Fitting a minibinder to a cellulose-binding domain

A protein surface that mixes exposed tryptophans with polar amides poses an awkward chemical problem. The broad, oily rings offer area to bury, but the glutamines and asparagines beside them give up hydrogen bonds to water when they are covered. A binder has to deal with both across a short stretch of strands and loops. The target here, a cellulose binding domain-containing protein from Actinomycetes, presented just such a surface.

Target sequence: MCTVTVKVDTSWQGGFQASVTIKNTGTTPIDDWYVSWTMPSGVTISQGWNGTFMQSGTTAMVHAPSWNSTLAPGATATAGFLGSNPSSSPPTPT

The starting design was a minibinder of 75 residues: DEIFEVDRSEFRRAERAARDGGEAPEFRARDENGRPWNLFVFYDRSSGRYVFLFINIETNEAIPVRDPARIRLRQ

All the structures and binding outcomes below came from computation, and none was measured. A script chose each change and applied it to the incumbent, meaning the best design up to that point. The starting design could not be placed on the target with confidence, so its residues had no dependable contacts.

Trial 1. The first change put tryptophan's smaller aromatic cousin, tyrosine, in place of Glu26, a binder loop residue with no known partner. The variant's predicted binding paralleled the incumbent's, and the change was not kept. Its position on the target was still uncertain, so trading a charge for a ring had done nothing evident to anchor it.

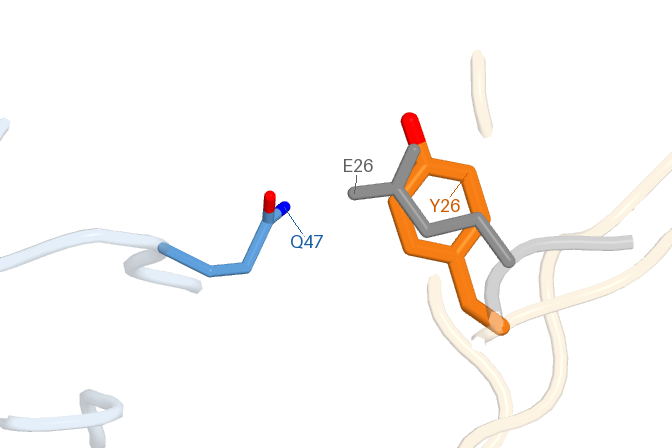
Tyrosine in place of Glu26 near the target's Gln47, with the old side chain in gray, the new one in orange and target residues in blue. Each close-up shows one of several predicted models, with close polar atoms joined by dashes; a bond that most other predictions lack is treated as absent in the text.

Trial 2. Isoleucine went in place of Asn60, in the binder's fifth strand, where no contact could yet be assigned. The binder bearing it was predicted to stick worse than the incumbent. No reliable binding geometry emerged. Isoleucine lacks the hydrogen-bonding amide of asparagine, which may have mattered, but there were no contacts to confirm that.

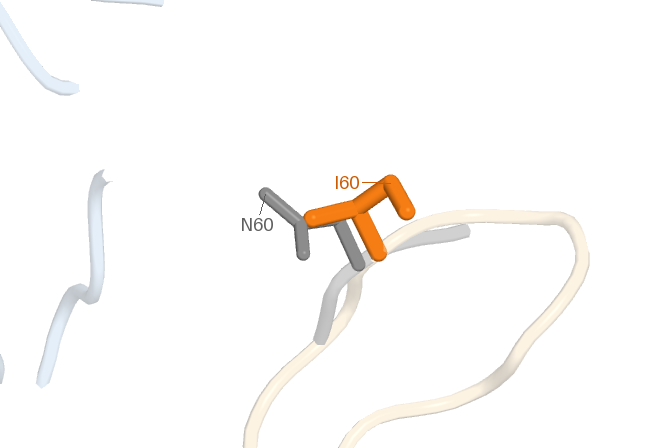
Isoleucine in place of Asn60, with the old binder overlaid on the new pose and no target residue near enough to draw.

Trial 3. Alanine was tried in place of Phe40, a third-strand residue of the binder whose partners were likewise unknown. With this change, binding was expected to be poorer, and the incumbent stayed. The complex remained ill defined. Cutting a phenyl ring back to a methyl group removes much nonpolar surface, which could have served either the binder's fold or an interface.

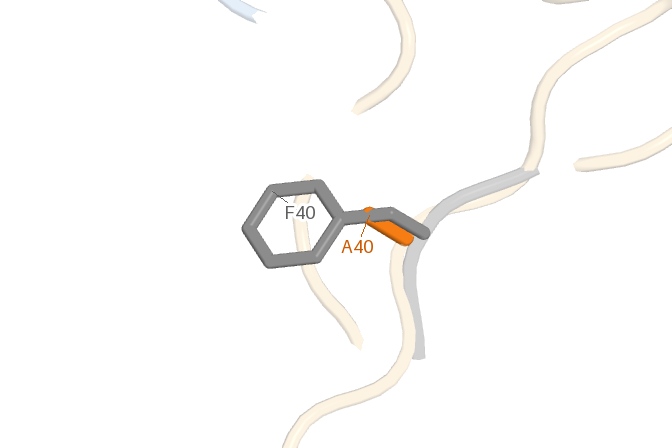
Alanine in place of Phe40, with the old binder superimposed on the new pose and no target residue within drawing range.

Trial 4. Valine took the place of Gly21, in a binder loop with no established contacts. Versus the incumbent, the variant bound about equally well in the prediction, and it was set aside. Valine restricts a backbone far more than glycine does, but with neither design settled on the target, the tie said little about this loop's needs.

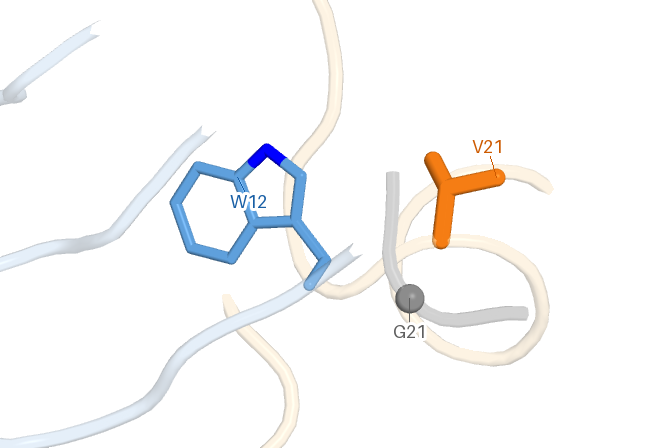
Valine in place of Gly21, shown with the target's Trp12.

Trial 5. The binder's Phe40, still without an assigned partner, was changed again, this time to histidine. The variant's computed binding underperformed the incumbent's, and it found no convincing placement. Histidine keeps a flat ring but is smaller and more polar. Taken with the alanine result, this suggested that the position needed a large, mostly nonpolar side chain.

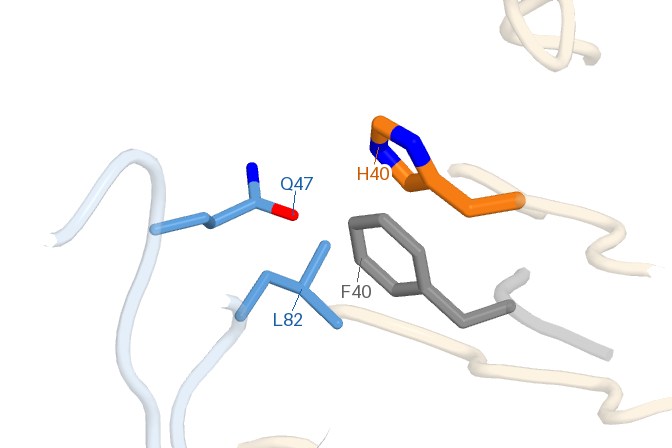
Histidine in place of Phe40, shown with the target's Gln47 and Leu82.

Trial 6. Glutamate went in place of Ile55, in the binder's fourth strand, again with no trustworthy contacts to start from. The binder bearing glutamate was modelled as sticking worse than the incumbent. Its placement stayed uncertain. A carboxylate is costly to bury and suits a strand less well than isoleucine, and either property might have been responsible.

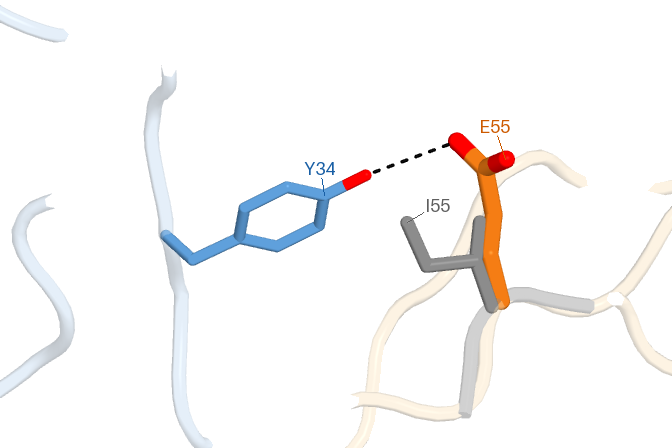
Glutamate in place of Ile55 near the target's Tyr34, with the old binder overlaid on the new pose.

Trial 7. Phenylalanine was put in place of Thr59, a binder loop residue just before the fifth strand that had no defined partner. Once this change was made, predicted binding was poorer, so it was dropped. There was still no dependable complex to explain why, although the loop may have preferred a small polar residue to a bulky ring.

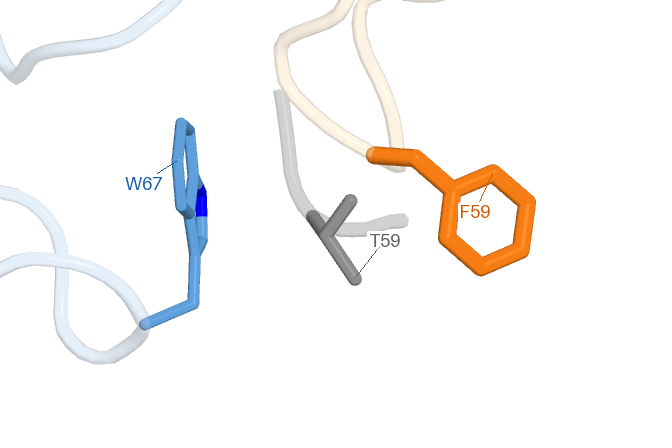
Phenylalanine in place of Thr59, shown with the target's Trp67.

Trial 8. Valine was tried in place of Ala62, in the binder's fifth strand, where contacts were also unresolved. Versus the incumbent, it was predicted to bind worse. The variant had no secure position on the target. Valine generally suits strands, so the result hinted that extra bulk was unwelcome at this spot.

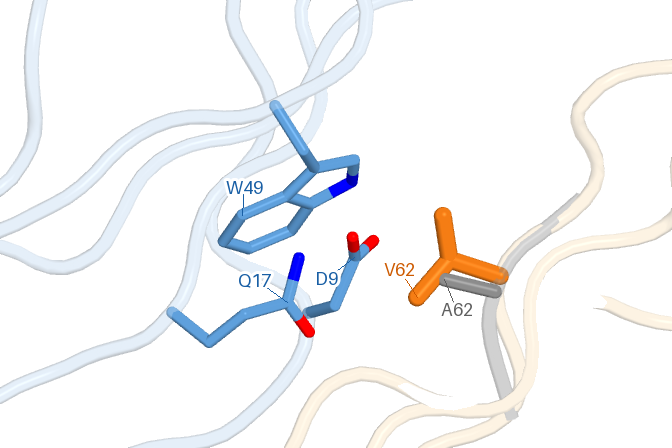
Valine in place of Ala62 with the target's Asp9, Gln17 and Trp49, the old binder being superimposed on the new pose.

Trial 9. Glycine went in place of the same Ala62, which had no known target contact. The variant's predicted binding outperformed the incumbent's, and it became the new incumbent. The binder now had a credible position on the target, with the backbone of Gly62 hydrogen-bonded to the target's Asn50. Glycine, alanine and valine had ranked in order of increasing size, best to worst. Removing the side chain probably let the strand come close enough for that bond, though added backbone freedom could also have helped.

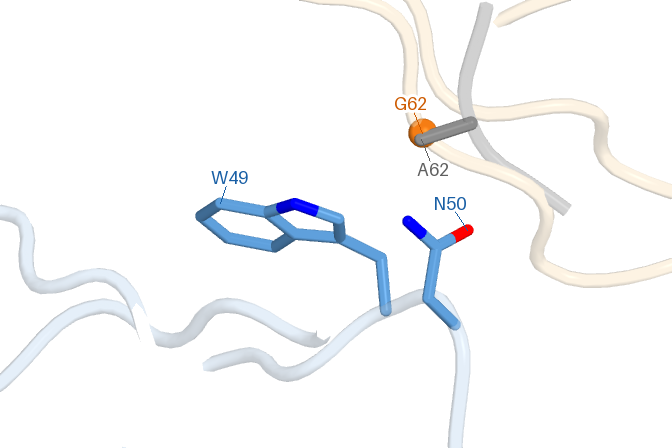
Glycine in place of Ala62, shown with the target's Trp49 and Asn50.

Trial 10. Leucine was put in place of Glu23, a binder loop residue that lay against the target's Trp12. The binder bearing leucine was predicted to stick far better than the incumbent and took over, carrying Gly62 with it. Leu23 still rested on Trp12 and also reached the target's Leu82. The likely reason was a better chemical match: glutamate had brought a charge to an oily patch, whereas leucine could cover it without that penalty.

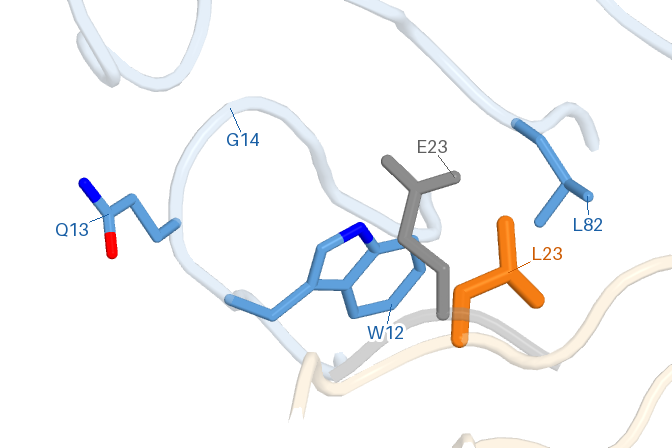
Leucine in place of Glu23, shown with the target's Trp12, Gln13, Gly14 and Leu82.

Trial 11. Alanine replaced Glu61, a fifth-strand residue of the binder that leaned on the target's Trp67. With this change, binding was expected to be comparable, and the incumbent was retained. Ala61 still touched Trp67, although the binder's Asn60 lost its packing against the target's Trp49. The contact with Trp67 apparently needed little more than the base of the side chain.

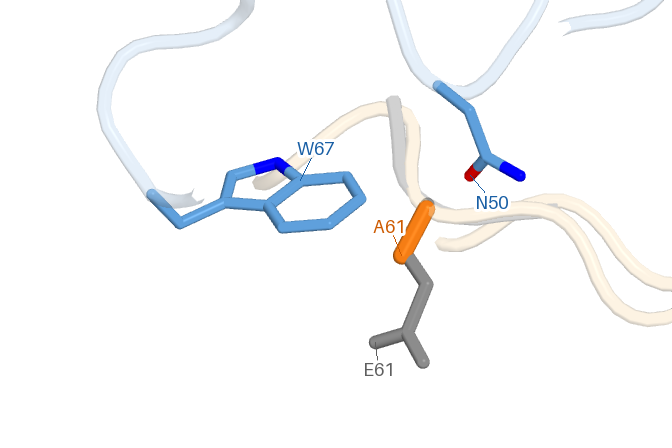
Alanine in place of Glu61, shown with the target's Asn50 and Trp67.

Trial 12. Arginine went in place of Gly22, a binder loop residue that only grazed the target's Trp12. Versus the incumbent, this variant bound far better in the prediction and became the new incumbent. Arg22 itself made just as faint a contact with Trp12, so its own interactions did not explain the gain. Elsewhere, the binder's Gly21 formed a backbone-to-backbone hydrogen bond with the target's Gln13, and its Glu26 formed a hydrogen bond to the target's Gln47. Meanwhile, the binder's Leu23 drew away from the target's Leu82, and its Ile55 from Gln47. Replacing a flexible glycine may have steadied the loop in a shape that favored the new polar contacts.

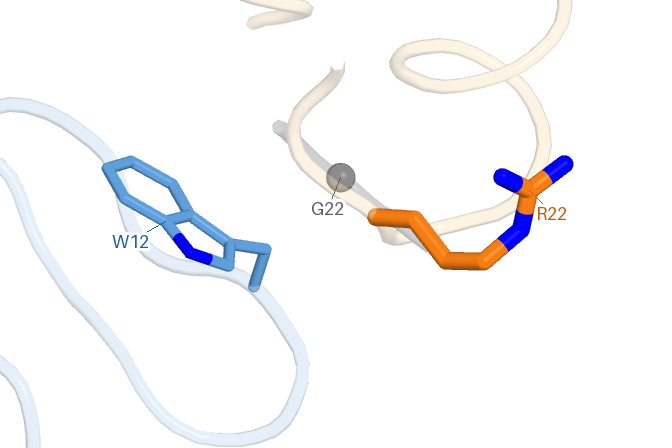
Arginine in place of Gly22, shown with the target's Trp12.

Trial 13. Threonine was tried in place of the binder's Ile55, which sat against the target's Trp49. The variant's modelled binding underperformed the incumbent's, and it was discarded. Thr55 still met Trp49, but with a smaller side chain carrying a hydroxyl. Since glutamate had also fared worse here, the position seemed to need a properly hydrophobic group over the tryptophan ring.

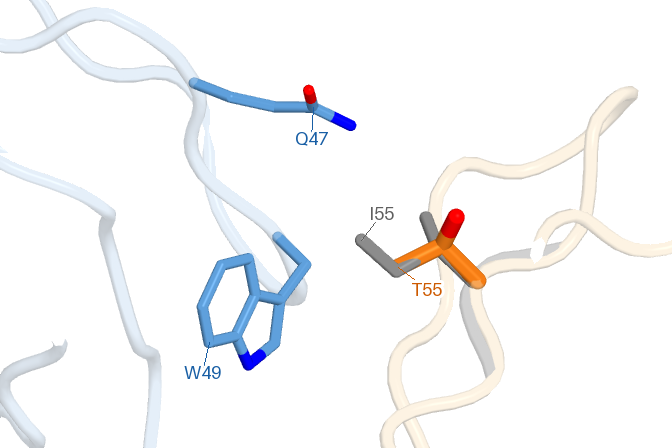
Threonine in place of Ile55, shown with the target's Gln47 and Trp49.

Trial 14. Glutamine took the place of the binder's Glu61, whose partner was the target's Trp67. The binder bearing glutamine was predicted to stick as well as the incumbent, which stayed unchanged. Gln61 preserved the contact. With glutamate, glutamine and alanine all serving about equally, neither charge nor length appeared to matter much here.

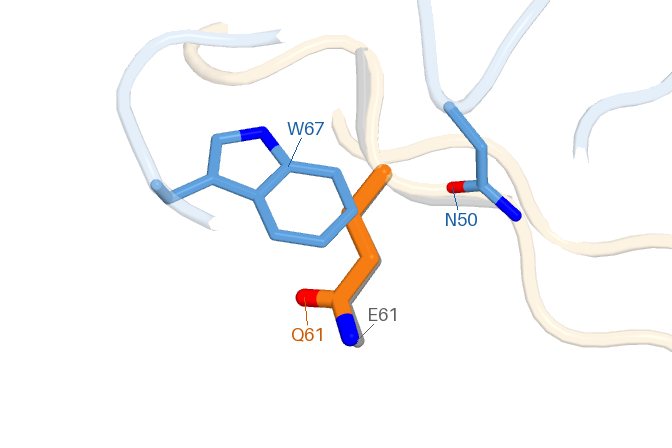
Glutamine in place of Glu61, shown with the target's Asn50 and Trp67.

Trial 15. Tyrosine went in place of the binder's Phe40, which lay against the target's Gln47 and Leu82. With this change, computed binding was comparable, and phenylalanine was kept. Tyr40 held the same partners, and the binder's Ile55 regained contact with Gln47 to no clear benefit. Unlike alanine and histidine, tyrosine retains the six-membered ring, which was probably what this position required.

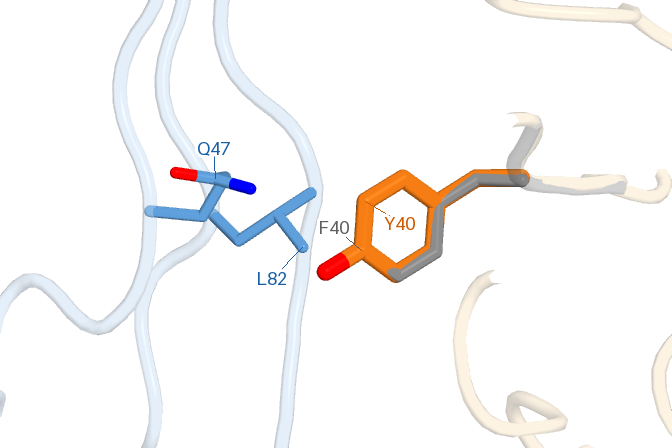
Tyrosine in place of Phe40, shown with the target's Gln47 and Leu82.

Trial 16. Valine was put in place of the binder's Thr59, whose backbone was hydrogen-bonded to the target's Trp67. Versus the incumbent, it was predicted to bind worse and was not adopted. Val59 kept that bond and added packing on Trp67, while the binder's Ile55 again touched the target's Gln47. However, the binder's Glu26 lost its hydrogen bond to Gln47, its Phe42 came off the target's Leu82, and its Asn60 came off the target's Trp49. The local gain may have shifted the binder at the expense of the wider interface. Phenylalanine had also done worse here, consistent with a preference for a polar residue.

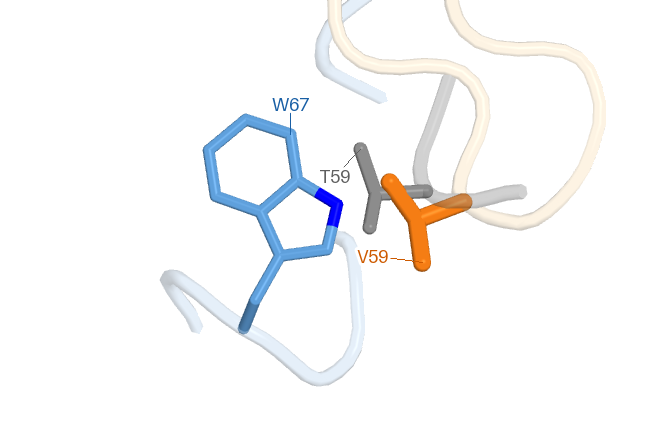
Valine in place of Thr59, shown with the target's Trp67.

The best design overall came from trial 12 and combined glycine in place of Ala62, leucine in place of Glu23 and arginine in place of Gly22. It was predicted to bind far better than the starting design, with a confidently modelled interface.

Final sequence: DEIFEVDRSEFRRAERAARDGRLAPEFRARDENGRPWNLFVFYDRSSGRYVFLFINIETNEGIPVRDPARIRLRQ

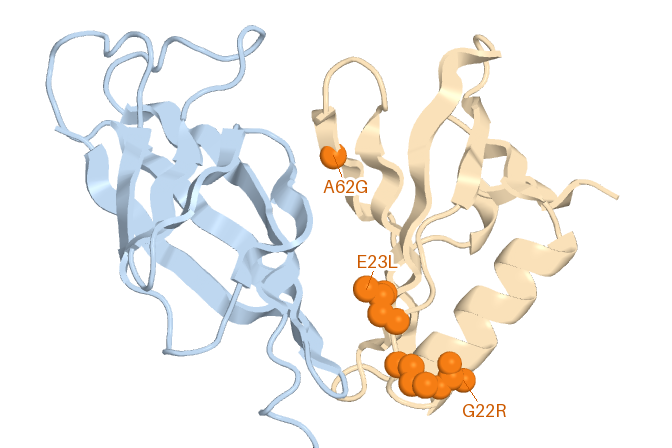
The whole final complex, with the target in pale blue, the binder in pale orange and the side chains that differ from the start as orange spheres.

For this target, the predictions favored nonpolar cover for the exposed tryptophans. Binder Leu23 lay on the target's Trp12, and binder Leu53 and Ile55 on its Trp49. Binder Phe42, which was never varied, spanned the target's Thr10, Trp12, Gln17 and Leu82. Binder position 40, over the target's Gln47 and Leu82, did best with phenylalanine or tyrosine.

They also favored hydrogen bonds around that packing, many involving the backbone. Binder Gly62 bonded to the target's Asn50, and binder Asn60 to the backbones of Gly48 and Asn50 while resting on Trp49. Binder Thr59 bonded to the target's Trp67, Gly21 to its Gln13, and Glu26 to its Gln47. Arginine was preferred to glycine at binder position 22, perhaps for loop shape, while position 61 was tolerant.

What the predictions disfavored in the binder was a side chain at 62, a charge at 23, a polar residue at 55, a smaller residue at 40, and hydrophobic replacements at 59 or 60.